Biochemist: The target is a DUF6252 family protein from Flavobacteriaceae: MHKTLLLLLSSLFLFACCKSDDDIPTPDPNIPEIEKLPPATQTGANTVGCLVNGMAFLPSGLLPVGGNSNPYCGYYHDSFVLSFSIIKHENNTTAHGSESIAIYSSDTVLEQGGTYYLKDLDSSQTAAYKIVLSPSITYETNNEYTGELHITKLDKDNNIISGTFWFNAINEQGEVVEIREGRFDMVFDGWAG

The starting binder is: MIYYKAVKLTVKDKNGKEKKYIFLFRYNENGKKKFISFPLSEEELEILKKEYGITDDPEEVVQ

Predicted structure:
């Protein structure tokens, strides 16, 4: 009887720990990876995450110079970009071993409730997973390894765009990465057409 | 001809506030362009310029 009440209190305590503003989320190695992802809200929370080959991928680390946020969302009439990175620094000076996911849409005015297919670089929508090293390793969607972008909210007055995504991507060596359970809820820069 | 350019883009929001970004663009056979990168730091730009064979200085664009 009392152990059941203590378990419920422990669950509530875990939710409270996820609200720290100063911290990169501290992963609990005992929780499932999907539970590490942000909720799929539609409020402009500036959250994004997905699973990369089953592992939680969330924006972390500081961009070096350039002043842009991580995650980043831009929407400029018929052009959209969503990007987010895990950024690592070597010797506390420059980014080293950064990993990034990006989703691009071009020549398309996105609509709330729309579903768009992520395909090759000449297609209107495409996605990539990139490990930025020297040399970098890039996995891209193409006409065989595809995915979807789904827009759940588009509020042009408040610059809020929210949605979900998944995709497969392939590198030059024929290795495939699987991106699953993608969700974002962003305030975008620019203006929707 | 397909080609790539680095672009320093200045964008104004509907309130007139300016923001500046560095992006890579791809131009397809028909001259249509699209973003092919997230906003880049100068260090990331130098890495990706080598990957795409870009030798020109970034083009300045105000939108």
């Amino acid at each position: 009887m009392h152990k059941t009440l203590l378990l419920l209190l422990s669950s509530l305590f875990l939710f409270a720990c996820c609200k720290s503003d100063d911290d990169i989320p501290t992963p609990d190695p005992n929780i499932p990876e999907i539970e590490k992802l942000p909720p799929a809200t539609q409020t402009g929370a500036n959250t994004v995450g997905c699973l990369v080959n089953g592992m939680a991928f969330l924006p972390s680390g500081l961009l070096p110079v350039g002043g842009n946020s991580n995650p980043y969302c831009g929407y400029y009439h018929d052009s959209f970009v969503l990007s987010f990175s895990i950024i690592k620094h070597e010797n506390n000076t420059t980014a080293h071993g950064s990993e990034s996911i990006a989703i691009y849409s071009s020549d398309t005015v996105l609509e709330q409730g729309g579903t768009y297919y992520l395909k090759d670089l000449d297609s209107s929508q495409t996605a990539a997973y990139k490990i930025v090293l020297s040399p970098s390793i890039t996995y891209e969607t193409n006409n065989e390894y595809t995915g979807e972008l789904h827009i759940t909210k588009l509020d042009k007055d408040n610059n809020i765009i929210s949605g979900t995504f998944w995709f497969n991507a392939i590198n030059e060596q024929g290795e495939v990465v699987e991106i699953r359970e993608g969700r974002f809820d962003m305030v975008f820069d620019g203006w929707a057409g | 001809m397909i080609y790539y350019k680095a672009v320093k883009l200045t964008v104004k929001d509907k309130n007139g506030k300016e923001k500046k970004y560095i992006f890579l663009f791809r131009y397809n056979e028909n001259g249509k362009k699209k973003f092919i990168s997230f906003p880049l730091s100068e260090e990331e730009l130098e890495i990706l310029k080598k990957e795409y064979g870009i030798t020109d200085d970034p083009e300045e664009v105000v939108q």

Structural biologist: Every structure and outcome here comes from prediction, not from measurement.

Biochemist: What do E43→Y, E51→K and Y52→N do in the binder's helix?

Structural biologist: They are predicted to weaken binding, so the starting design remains the parent. E51 hydrogen-bonded to target S136, E43 grazed target T94, and Y52 had no regular partner. The mutant has no reliable placement. Losing that hydrogen bond may matter, but the edits cannot be separated.

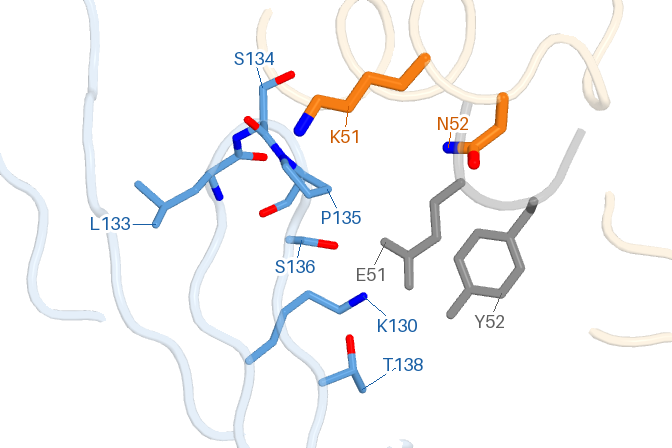
E51→K and Y52→N on the parent's pose near target K130 and S136, with old side chains gray, new ones orange and target residues blue. In every panel, a dashed line is a polar contact in that particular model; the text goes by what most predictions agree on, which may be fewer bonds.

Biochemist: And P39→F in a binder loop, with E43→N?

Structural biologist: This mutant comes out behind in the prediction and finds no dependable pose. P39 only brushed target N68, as E43 did target T94. Those contacts explain little, though proline's rigidity may help shape the loop.

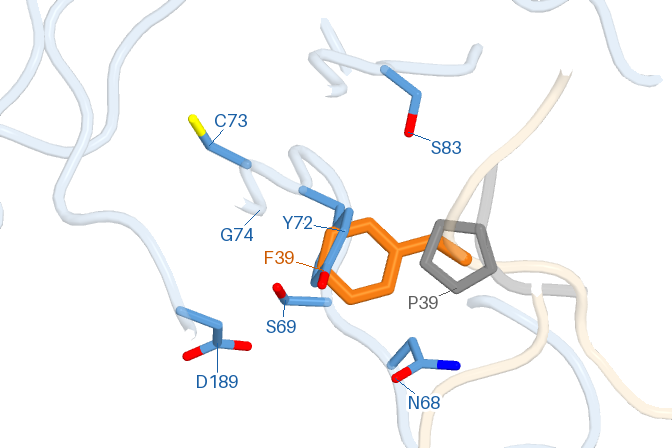
P39→F on the parent's pose near target N68, S69 and Y72.

Biochemist: What about K14→R in a loop, F23→R in the second strand and E51→I?

Structural biologist: Predicted binding is reduced, and the docking becomes uncertain. K14 hydrogen-bonded to the backbone of target D157, F23 lay against target Y72, and E51 bonded to target S136. Arginine replaces an aromatic pairing and isoleucine's side chain cannot hydrogen-bond, so either could contribute.

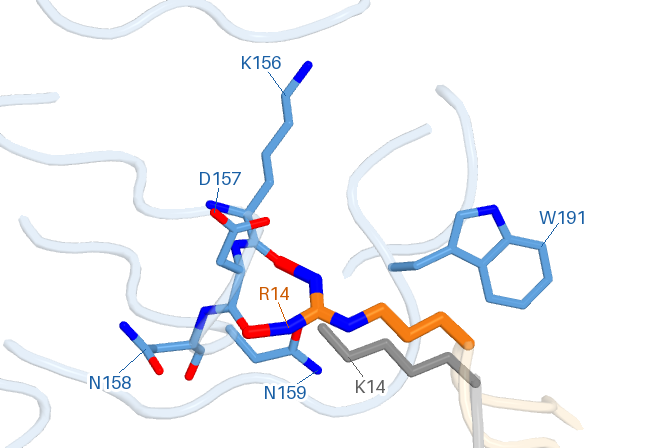
K14→R near target D157, N158 and N159.

Biochemist: How does I36→K, in the third strand, fare alone?

Structural biologist: It is expected to hurt. I36 only skimmed target Y104, yet with lysine no convincing complex forms. Perhaps the branched, hydrophobic side chain supports the binder's own sheet.

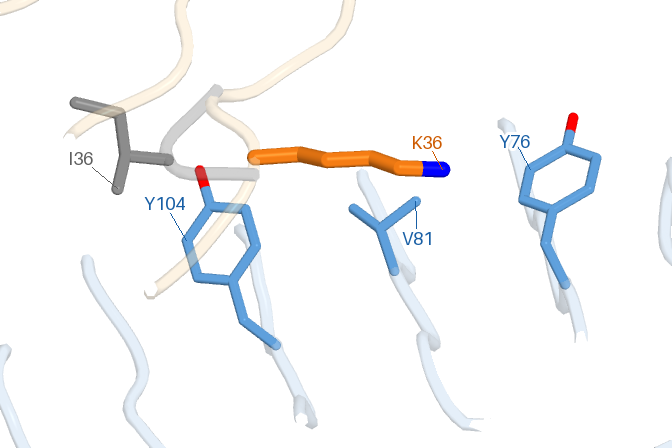
I36→K near target Y76, V81 and Y104.

Biochemist: What happens with R26→W and K34→L in the strands, plus Q63→L at the C-terminus?

Structural biologist: They are predicted to destabilize the complex, leaving its arrangement unclear. R26 lay against target L121 and formed a salt bridge with D122. K34 touched target S106 and hydrogen-bonded to the S123 backbone, while Q63 had no lasting contact. Removing positive charges beside an acidic target loop is a plausible cause.

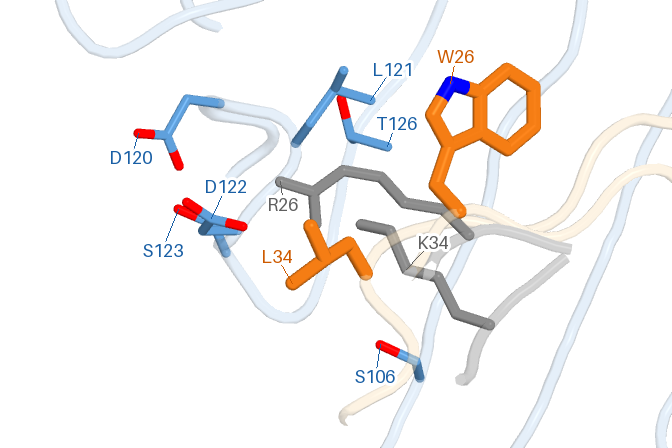
K34→L and R26→W on the parent's pose near target L121, D122 and S123.

Biochemist: And K33→E, in the third strand?

Structural biologist: It comes out far ahead in the prediction and becomes the parent. K33 had no consistent partner, and E33 merely grazes target Y104. The gains lie elsewhere: binder K34 now meets target Y104, F38 meets target S69, and L40 meets target N68. The effect seems indirect; breaking up a run of lysines may steady the strand.

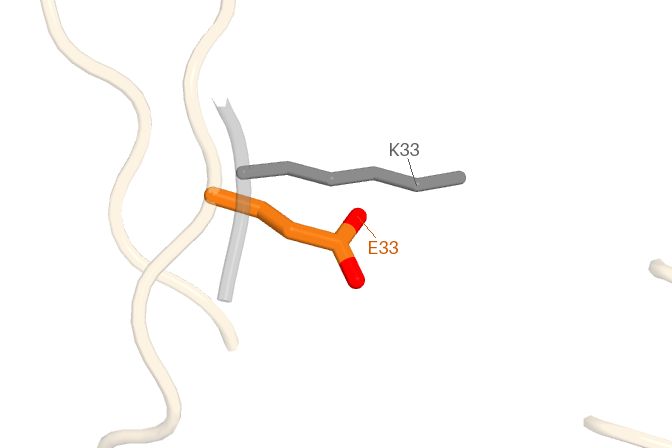
K33→E, with no target residue close enough to draw.

Biochemist: What do V62→I and Q63→R do at the C-terminus?

Structural biologist: Predicted binding is improved, and both edits are carried forward. Unlike valine, I62 reaches target A192. R63 keeps glutamine's contact with target W191 and adds backbone hydrogen bonds to A192 and G193. Binder K12 also pairs its backbone with target G190, although binder Y21 loses target D189. Securing the target's tail probably helps, but neither edit can take sole credit.

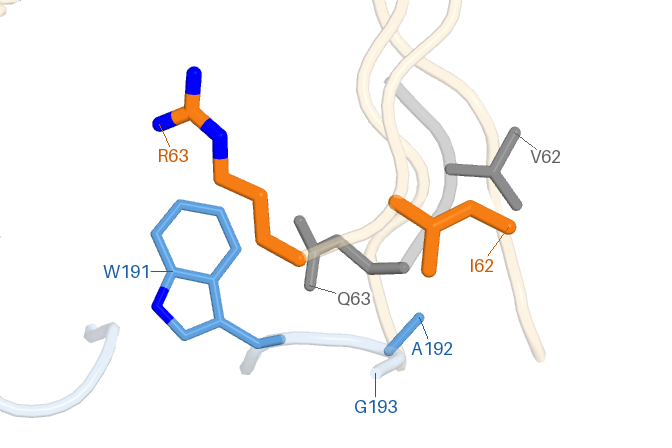
Q63→R and V62→I beside target W191, A192 and G193.

Biochemist: What about Y21→R, in the second strand?

Structural biologist: It is predicted to weaken binding sharply. Y21 rested against target N68 and Y72 and hydrogen-bonded to S69. Arginine keeps Y72 and gains a salt bridge with target D189, but loses the others, and binder I22 loses its backbone bond to N68. In this setting, the salt bridge apparently cannot offset a looser hold on that target loop.

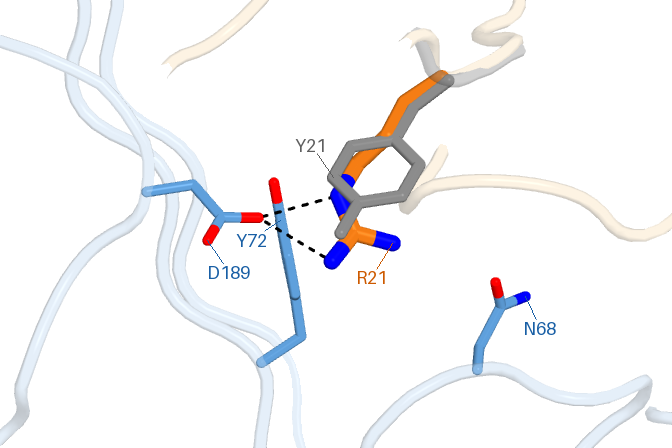
Y21→R near target N68, Y72 and D189, with the old binder laid onto the new pose.

Biochemist: And N28→D, further along that strand?

Structural biologist: The mutant falls far behind in the prediction, with no trustworthy pose. N28 lightly touched target D122, so aspartate may bring like charges too close.

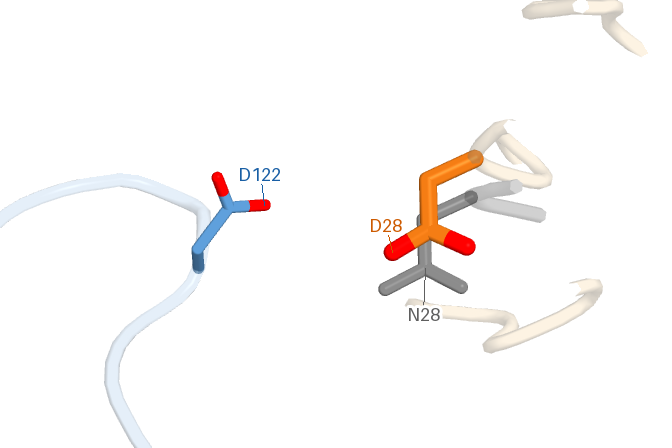
N28→D beside target D122.

Biochemist: How about K14→H, with E43→F and L48→K in the helix?

Structural biologist: Predicted binding is greatly reduced, and the binder shifts. H14 keeps target N159 but loses V187, and position 43 moves from target T94 to V65. L48 nestled against target K130 and V132, whereas K48 puts a positive charge near K130. That repulsion is a likely contributor, though it is not isolated.

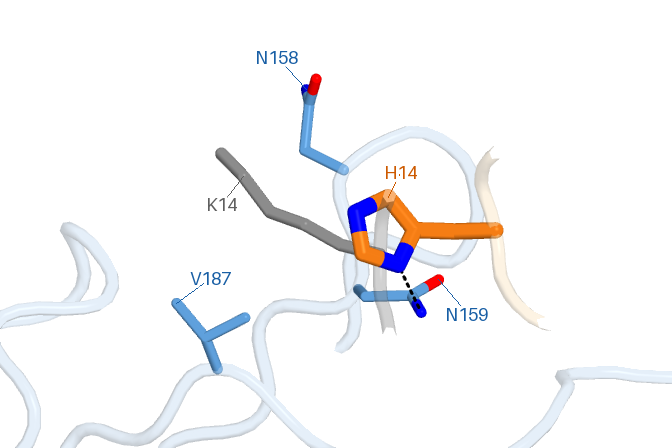
K14→H near target N158, N159 and V187.

Biochemist: What does K19→L do in the second strand?

Structural biologist: It is expected to hurt badly, and no clear binding mode emerges. In the parent, K19 makes only glancing contact with target D189. That hardly explains so large a loss, although longer-range charge attraction could matter.

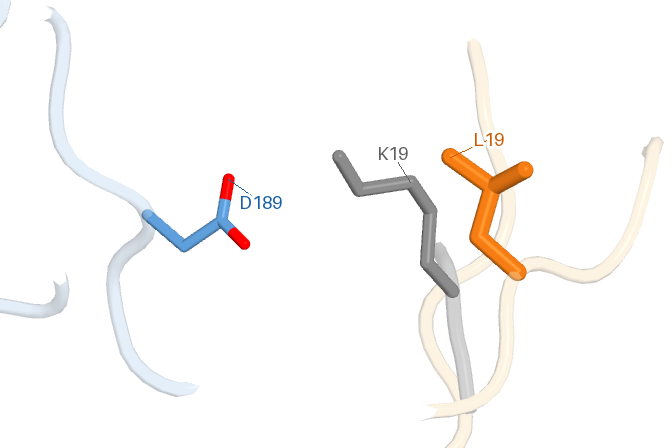
K19→L on the parent's pose near target D189.

Biochemist: And Y21→R together with N28→D?

Structural biologist: The pair is predicted to destabilize the complex considerably. R21 touches target Y72, hydrogen-bonds to N68 and forms the D189 salt bridge, while D28 has no persistent contact. The tyrosine's bond to target S69 and binder I22's backbone bond to target N68 disappear again, which may loosen the same loop.

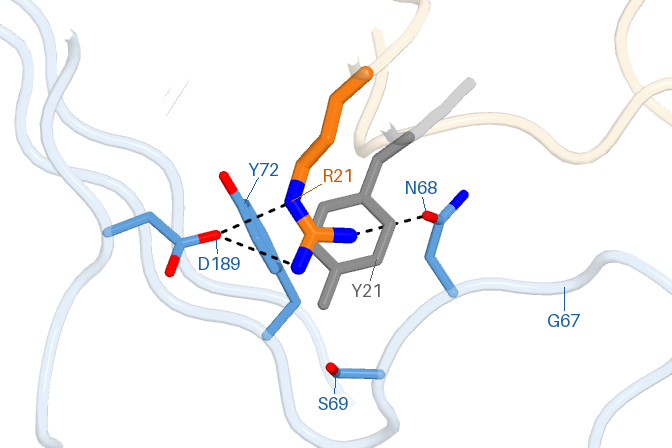
Y21→R near target N68, S69, Y72 and D189.

Biochemist: What about K19→H and F35→Q in the strands, with F38→N in the following loop?

Structural biologist: This comes out well behind in the prediction, a large loss. H19 still grazes target D189, and Q35 still meets target V81 and Y104. But F38 lay against target N68, S69 and Y72, whereas N38 touches S83 and hydrogen-bonds to S85. The binder shifts and loses contacts with the target's tail. Smaller polar groups probably replace these aromatic rings poorly, though H19 may share the blame.

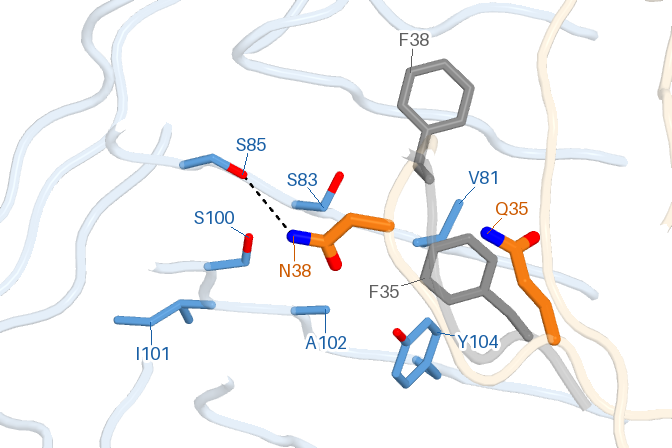
F38→N and F35→Q near target V81, S83, S85 and Y104.

Biochemist: And N15→D, in the loop after the first strand?

Structural biologist: Predicted binding is essentially unchanged, so the parent stays. Neither side chain engages the target steadily. Elsewhere, binder I47 gains contact with target S134, while binder K12 loses a hydrogen bond to target A192.

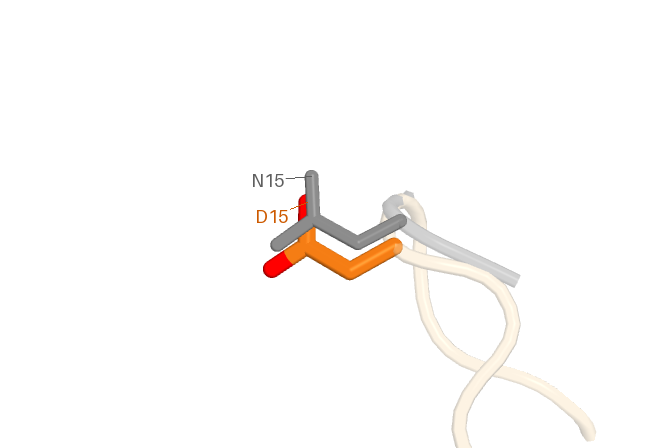
N15→D, with no target residue close enough to draw.

Biochemist: What about A6→V in the first strand, combined with N15→D and Y21→R?

Structural biologist: They are predicted to strengthen binding, and all are kept. Positions 6 and 15 stay clear of the target before and after. R21 again meets target Y72 and D189, but now hydrogen-bonds to the G67 backbone, and binder I22 retains its bond to target N68. Binder F23 also gains target V81. Valine suits strands and may steady the sheet so that arginine fits, but A6→V never appears alone, so the credit belongs to the combination.

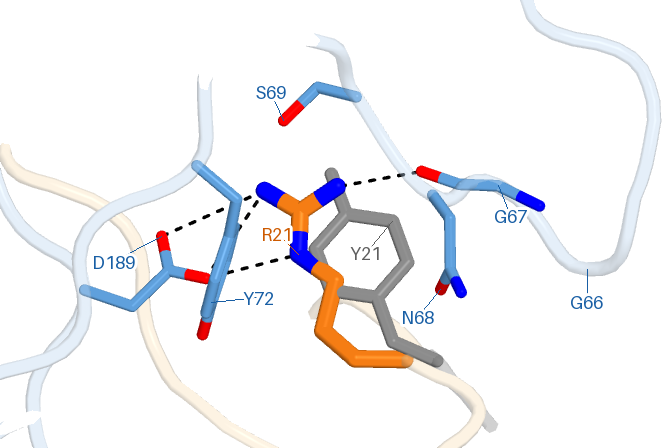
Y21→R near target G67, N68, Y72 and D189.

Biochemist: Which design is best overall?

Structural biologist: That last mutant, which carries A6→V, N15→D, Y21→R, K33→E, V62→I and Q63→R. It is far ahead of the start in the prediction, with a confidently modelled interface: MIYYKVVKLTVKDKDGKEKKRIFLFRYNENGKEKFISFPLSEEELEILKKEYGITDDPEEVIR

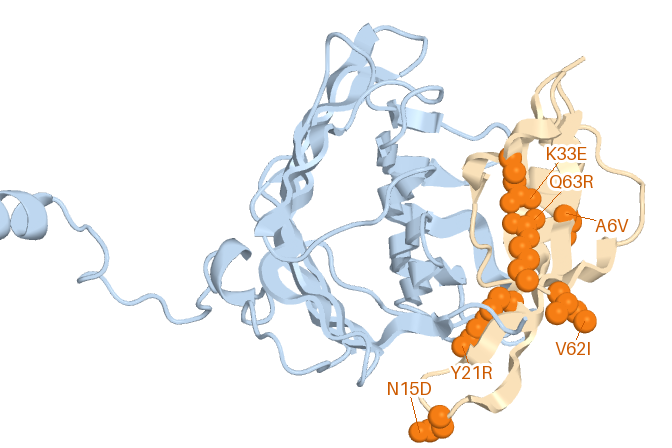
The final complex, with the target pale blue, the binder pale orange and side chains that differ from the start as orange spheres.

Biochemist: So what does this target want from a binder?

Structural biologist: The predictions favor aromatic side chains at binder positions 23, 35 and 38, covering target Y72, V81 and Y104, and hydrophobic ones at 40, 47 and 48, against target L63 and V132. They favor positive residues facing the target's aspartates: R26 at D122, K32 at D107, and R21 at D189, though R21 succeeds only alongside V6 and D15. Backbone bonds from binder I22 and P39 hold target N68, and those from K12 and R63 hold the target's tail. Binder E43, E44, E51 and Y52 supply hydrogen bonds along the helix.

Glutamate is preferred to lysine at binder position 33, despite little direct contact. The predictions argue against aspartate at 28, lysine at 36 and leucine at 19. Less certainly, since the edits come in groups, they discourage positive charge at 48 and small polar residues at 35 and 38.